Biochemist: The target is a HIT family protein from Pseudomonadota: MFTLHPQLANDCAVVGDYPICRVLLNKQFSQFPWLILVPKRTALRDLTDMPEQDYLPVMEEVRAAHDGLRDLTGADKMNMGAIGNMVPQLHIHLIARFKDDACWPKPVWGNAEAIPYDADALVKMVETLRETLDVTLVSE

The starting binder is a nanobody, numbered sequentially along its chain: QVQLQESGGGLVQAGGSLRLSCVASGRTSNINQWVWFRQAPGKERKFVAAIIFFSTHYAESVKGRFTISRDNAKNTVHLQMNSLKPEDTAVYYCHSRVTGEYGSYWGKGTQVTVSS

Modelled complex:
Amino acid sequence: MFTLHPQLANDCAVVGDYPICRVLLNKQFSQFPWLILVPKRTALRDLTDMPEQDYLPVMEEVRAAHDGLRDLTGADKMNMGAIGNMVPQLHIHLIARFKDDACWPKPVWGNAEAIPYDADALVKMVETLRETLDVTLVSE
Amino acid sequence: QVQLQESGGGLVQAGGSLRLSCVASGRTSNINQWVWFRQAPGKERKFVAAIIFFSTHYAESVKGRFTISRDNAKNTVHLQMNSLKPEDTAVYYCHSRVTGEYGSYWGKGTQVTVSS
Repeated sequence: MFTLHPQLANDCAVVGDYPICRVLLNKQFSQFPWLILVPKRTALRDLTDMPEQDYLPVMEEVRAAHDGLRDLTGADKMNMGAIGNMVPQLHIHLIARFKDDACWPKPVWGNAEAIPYDADALVKMVETLRETLDVTLVSE
Repeated sequence: QVQLQESGGGLVQAGGSLRLSCVASGRTSNINQWVWFRQAPGKERKFVAAIIFFSTHYAESVKGRFTISRDNAKNTVHLQMNSLKPEDTAVYYCHSRVTGEYGSYWGKGTQVTVSS
């Protein structure tokens, strides 16, 4: 049974689901539109733990979210990564970057302060992302 | 294909207020970011305040004194500057980004001078 890691659940809002990945918005950093995709599989820590048949479908979902976020934001560059030193559940970051953002050209990890969304802004941002990314709403 | 025009700058005494405006014209649907920057003589351009989609952000030096707001019907962003200090003296630049476009747009700037 797939369960989202508690830290991801705490730090993120659920945008919706693709067939394999759950799409999250990092709600702790409102200055960069920052998605996190989590394959809905049990016991995945690193990329190579994924069943082989999921590699291409997951990468198609990553591409869809990547392109949707880039087009929505007008980002100068998209950053992508999977780190997982603190939260070992496999999760893939997609971050819109701007040449005038708070820490360009450095990666956001270790170089940006958390500036959380307020409640109204979070609701509106999630609604905007749901419309953009063509996700299925999550019931629960 | 978006032109930005700032207005509202001028000379004001310390403790005073000014309201800057930036009007966008041209292909202005789907502006998703508005940013104010400022540049003092001989210094680097610095972030002042922003609206990024639905969230507002402020440089620490202006938090509590400046307020950014927008009027989508008029394609305009405002910067209400209260309790002005001589160190707020700078050229203020408006900057915007549009959904579906790579790159960004800049205004020509408006001078703000705060006398002691």

Where does it sit?

Structural biologist: Across the target's helical stretches at Asp71 to Thr73 and Ala121 to Thr128, Asp76 on a strand, and loops carrying Gln31, Gly74, Phe98 and Asp100. Every structure and binding change here is computed, with no measurement to confirm it.

Biochemist: Sort Phe54Gln into one of three bins: stronger binder, weaker binder, or no change.

Structural biologist: Much weaker, by prediction. In CDR2, Phe54 rests against target Ala121, Lys124 and Met125. With glutamine, no reliable pose emerges; a polar amide probably covers that largely nonpolar helix face poorly.

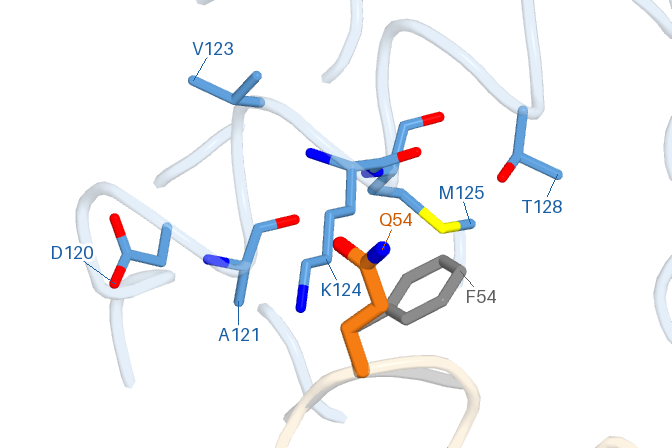
Phe54Gln overlaid on the earlier pose near target Ala121, Lys124 and Met125, with the old side chain gray, the new orange and target residues blue. Only one of the repeated predictions is pictured each time, with dashes for its possible hydrogen bonds; only those that persist from model to model count as bonds in the text.

Biochemist: Is the binder improved by Gln33Glu + Ile52Val + Ser55Asp?

Structural biologist: It appears not; predicted binding worsens sharply. CDR1's Gln33 lies against target Phe98, while in CDR2, Ile52 meets target Gln31 and Ser55 grazes the surface. The variant has no dependable pose. Added negative charge may suit this aspartate-bearing site badly, but no swap is isolated.

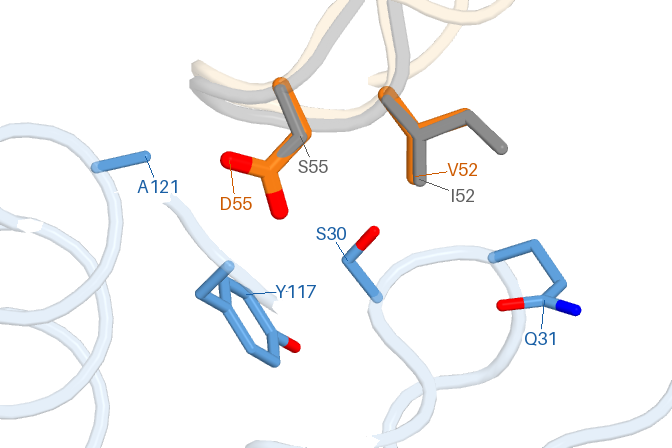
Ser55Asp and Ile52Val overlaid on the earlier pose near target Ser30, Gln31 and Tyr117.

Biochemist: Is Arg97Trp neutral for binding?

Structural biologist: No, it's predicted to be very detrimental. This CDR3 arginine forms salt bridges with target Asp76 and Asp100 and leans on Phe98. Tryptophan cannot pair with those charges, which may explain why its pose is uncertain.

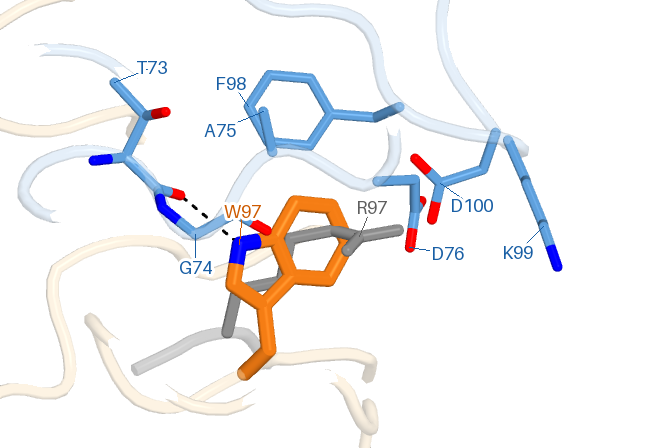
Arg97Trp near target Asp76, Phe98 and Asp100.

Biochemist: Which bin for Ile52Asn?

Structural biologist: Much weaker in the model, with no trustworthy pose. Isoleucine's nonpolar bulk against target Gln31 may help seat CDR2 in a way asparagine cannot.

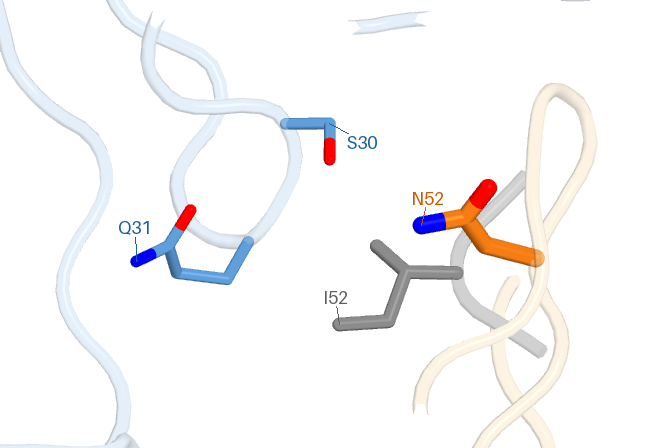
Ile52Asn overlaid on the earlier pose beside target Ser30 and Gln31.

Biochemist: Does Val35Lys improve it?

Structural biologist: It appears so; predicted binding strengthens. This CDR1 valine has no lasting target contact. Lysine reaches target Asp100, forming a salt bridge and a hydrogen bond to its backbone, the likely source of the gain. The binder's His95 gains packing on that aspartate as its Phe37 loses it. This becomes the incumbent, the design to beat.

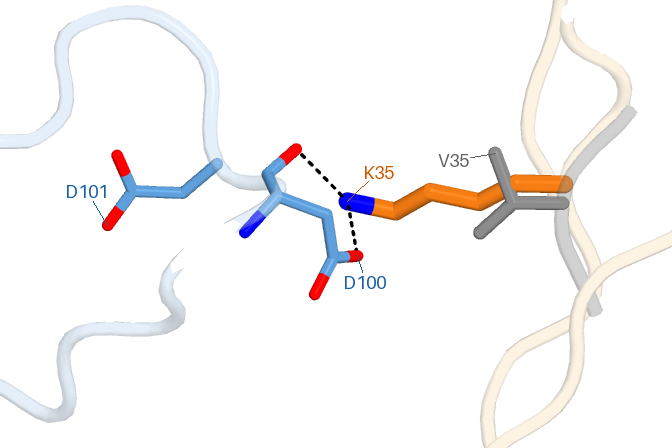
Val35Lys near target Asp100 and Asp101.

Biochemist: Is Asn32Val + Thr99Ser + Tyr102Arg a neutral step?

Structural biologist: No, it's predicted to be beneficial, and all three carry forward. In CDR1, valine gives up asparagine's hydrogen bond to the target's Leu72 backbone. In CDR3, Ser99 trades packing on Leu72 for hydrogen bonds to the Asp71 and Leu72 backbone. Arg102 loses tyrosine's hydrogen bond and packing with target Arg70, and puts like charges close together. Serine's bonds may compensate, but these contacts don't clearly explain the gain.

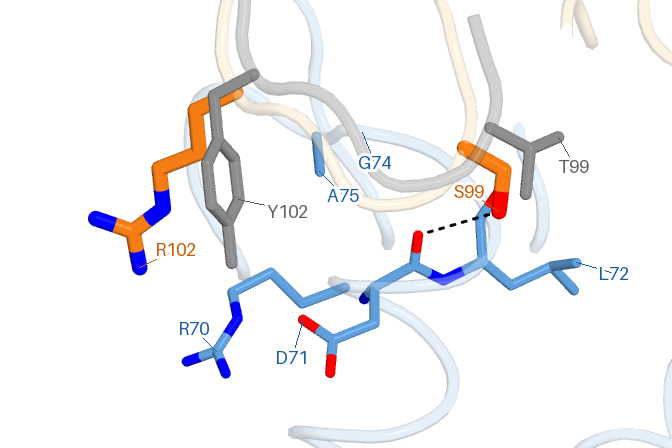
Tyr102Arg and Thr99Ser near target Arg70, Asp71 and Leu72.

Biochemist: Stronger, weaker or unchanged with Glu101Leu + Ser104Gly?

Structural biologist: Stronger, as computed, giving a new incumbent. Both sit in CDR3, where position 101 only brushes target Gly74 and 104 makes no stable contact, before or after. However, binder Gly103 gains a backbone-to-backbone hydrogen bond with Gly74, and Arg102 no longer crowds target Arg70. The pair may let the loop settle differently.

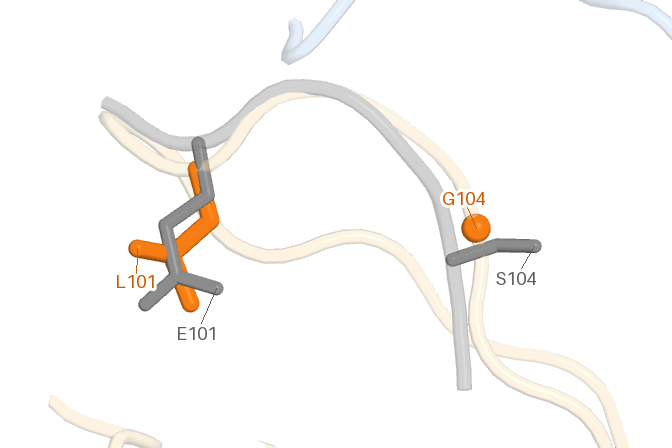
Glu101Leu and Ser104Gly, with no target residue near enough to draw.

Biochemist: Is the incumbent improved by Val32Asn + Gly104Ser?

Structural biologist: It appears not; modelled binding worsens. Both swaps restore starting residues. Asn32 regains its bond to target Leu72 but gives up the packing Val32 now makes on Thr73. Ser104 stays out of contact, while binder Gly103 loses its backbone bond and Phe37 its touch on target Asp100. Either swap could be responsible.

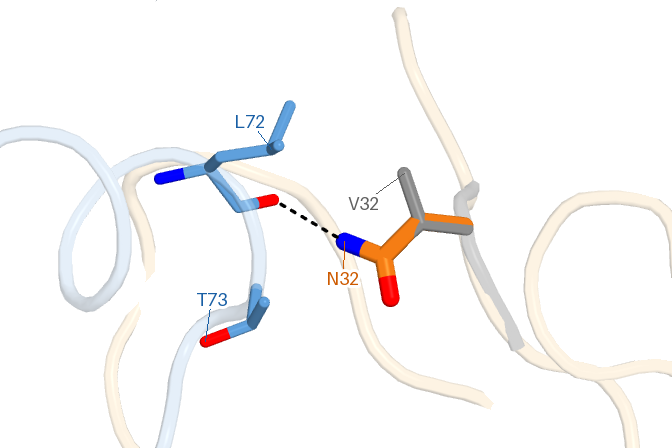
Val32Asn beside target Leu72 and Thr73.

Biochemist: Is Gln33Thr neutral?

Structural biologist: No, the prediction is detrimental. Glutamine lies against target Phe98, whereas threonine keeps no regular contact. It is probably too short to reach the ring.

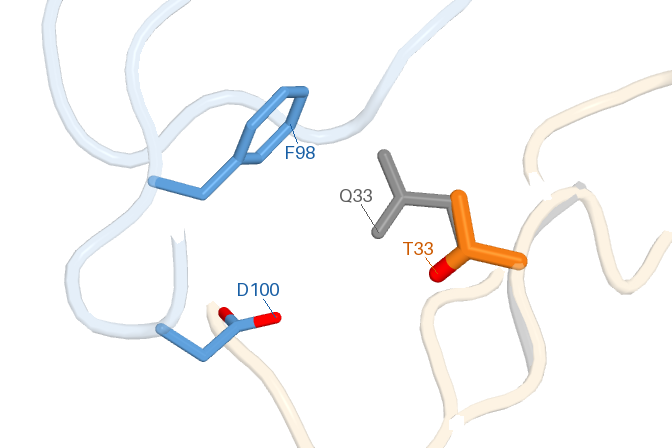
Gln33Thr near target Phe98 and Asp100.

Biochemist: Where would you sort Gln33Met + His57Met + Leu101Ser?

Structural biologist: Among the predicted weaker binders. Met33 keeps target Phe98 and adds Pro33. In CDR2, Met57 covers target Ser30, Gln31 and Ile115 just as histidine does, and Ser101 still only skims Gly74. The cost may be indirect: binder Lys35 and Gly103 lose their hydrogen bonds to the target backbone, and Arg102 approaches target Arg70, although binder His95 gains a bond to Asp100.

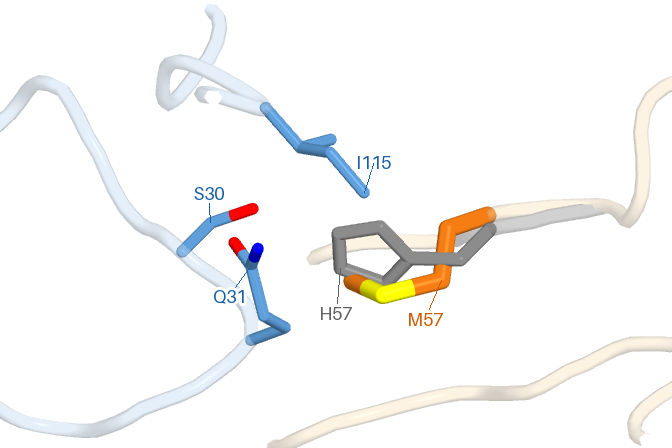
His57Met near target Ser30, Gln31 and Ile115.

Biochemist: Does Phe54Leu + Gly104Ser help?

Structural biologist: It appears not; binding is expected to be far worse, and no convincing pose forms. Leucine is nonpolar but lacks the broad ring that covers the target helix. That fits the glutamine result, though Ser104 could also contribute.

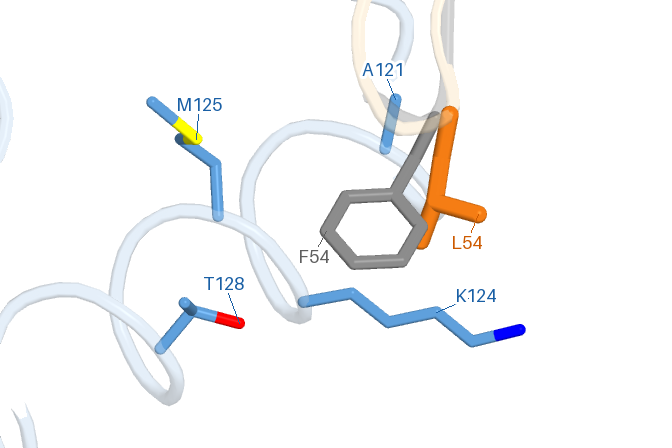
Phe54Leu near target Ala121, Lys124 and Met125.

Biochemist: Is Arg97Trp neutral on the current incumbent?

Structural biologist: No, it's strongly detrimental in the prediction. The pose shifts: tryptophan lies on target Thr73 and Gly74 and hydrogen bonds to the Asp71 and Leu72 backbone. Arginine's salt bridges disappear, along with its Phe98 packing and Gly74 backbone bond. The new contacts apparently cannot replace that anchor.

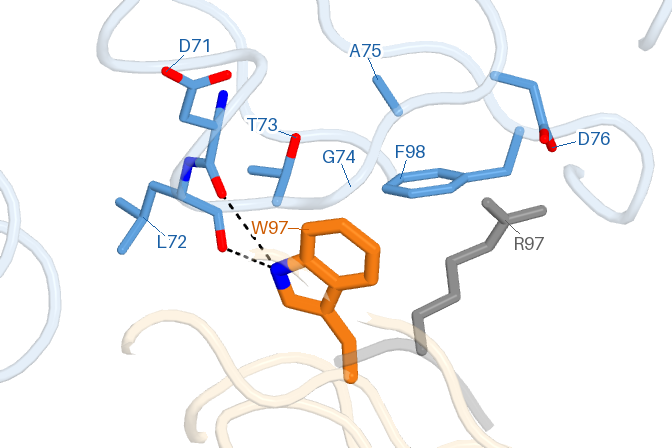
Arg97Trp near target Asp71, Leu72, Thr73, Gly74 and Asp76.

Biochemist: Which bin takes Ser55Asn + Arg97Thr + Leu101Phe?

Structural biologist: Weaker, computationally. Asn55 fits more closely against target Ser30, Tyr117 and Ala121 and hydrogen bonds to Asp118, while Phe101 hardly meets the target. Thr97 keeps Phe98 but forfeits the salt bridges, and binder Lys35 loses its backbone bond. The missing charge is the likeliest cause, though it isn't isolated.

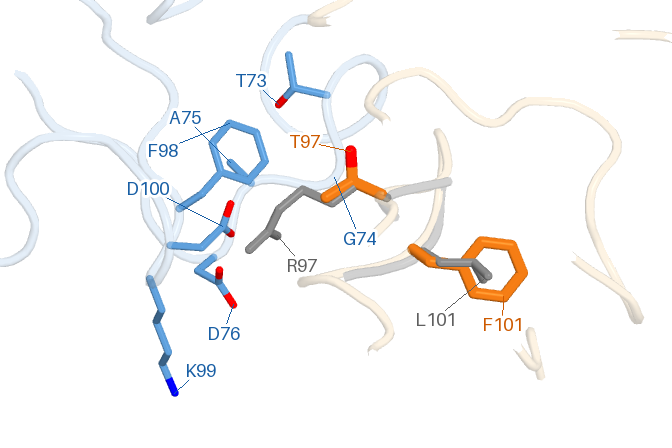
Arg97Thr and Leu101Phe near target Gly74, Asp76, Phe98 and Asp100.

Biochemist: Is Ser99Trp an improvement?

Structural biologist: It appears not; predicted binding falls. Tryptophan contacts target Asp71, Leu72 and Thr132 and hydrogen bonds to Asp71. But serine's bond to the Leu72 backbone goes, and binder Arg102 nears target Arg70. The extra bulk may disturb CDR3.

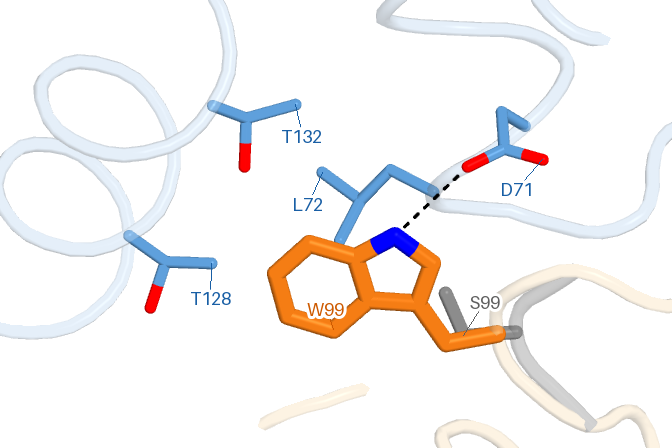
Ser99Trp near target Asp71, Leu72 and Thr132.

Biochemist: Does Val32Tyr leave binding unchanged?

Structural biologist: No, it's modelled as detrimental. Packing moves from target Thr73 to Leu72, and binder Gln33 gains a hydrogen bond to the Thr73 backbone. Compact valine may simply fit better; the contacts don't settle it.

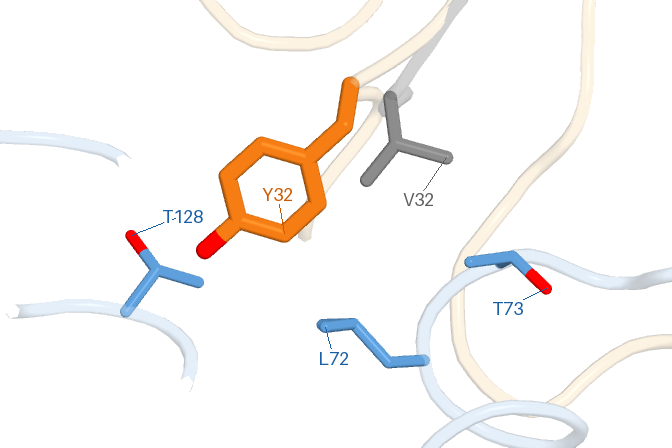
Val32Tyr near target Leu72, Thr73 and Thr128.

Biochemist: Stronger, weaker or unchanged with Val32Leu + Lys35Arg + Gly103Leu?

Structural biologist: Much weaker, by prediction. Leu32 loses target Thr73. Arg35 retains the Asp100 salt bridge but not the backbone bond, and Leu103 loses glycine's bond to target Gly74. Several small attachments go together, so no single swap takes the blame.

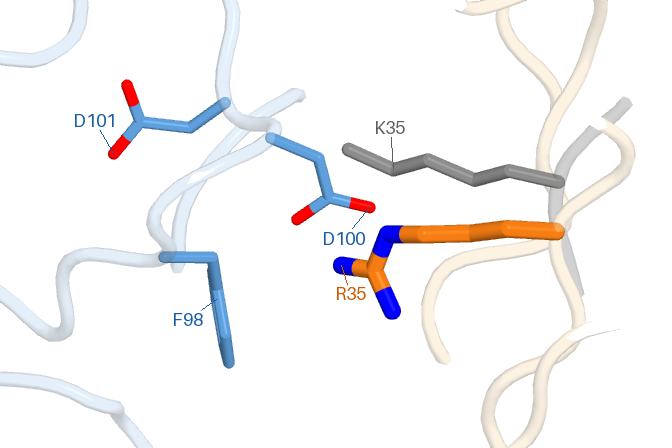
Lys35Arg near target Phe98, Asp100 and Asp101.

Biochemist: Which design comes out best?

Structural biologist: The incumbent carrying Asn32Val + Val35Lys + Thr99Ser + Glu101Leu + Tyr102Arg + Ser104Gly. It has a confidently modelled interface and is predicted to bind far better than the start: QVQLQESGGGLVQAGGSLRLSCVASGRTSNIVQWKWFRQAPGKERKFVAAIIFFSTHYAESVKGRFTISRDNAKNTVHLQMNSLKPEDTAVYYCHSRVSGLRGGYWGKGTQVTVSS

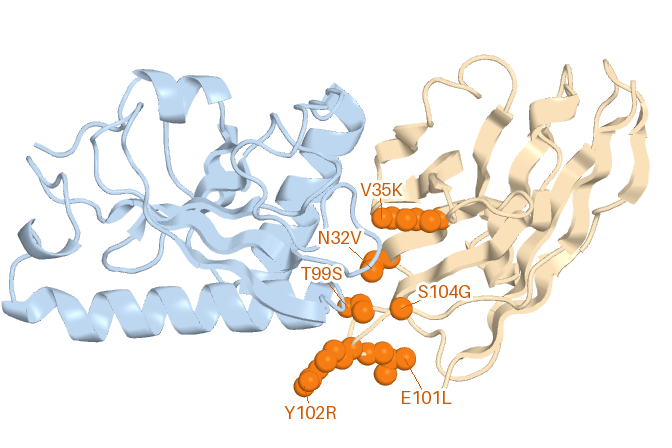
The whole final complex, target pale blue and binder pale orange, with side chains that differ from the start as orange spheres.

Biochemist: So what does this target want from a binder?

Structural biologist: The predictions favor positive charge facing its aspartates, with binder Arg97 bridging Asp76 and Asp100, and Lys35 also gripping Asp100. They favor nonpolar bulk in CDR2: Phe54 on the target's Ala121 to Met125 helix face, and Ile52 against its Gln31. Binder Phe53 and His57 contribute packing too, though neither is varied alone.

Binder position 33 seems to need enough length to reach target Phe98. Along the target's Asp71 to Gly74 stretch, the best design uses small residues, with Val32 packing and Ser99, Gly100 and Gly103 hydrogen bonding to the backbone.

The predictions argue against removing the charge at binder position 97, putting polar amides at 52 or 54, shortening 33, or placing large rings at 32 or 99, even when those rings make new contacts.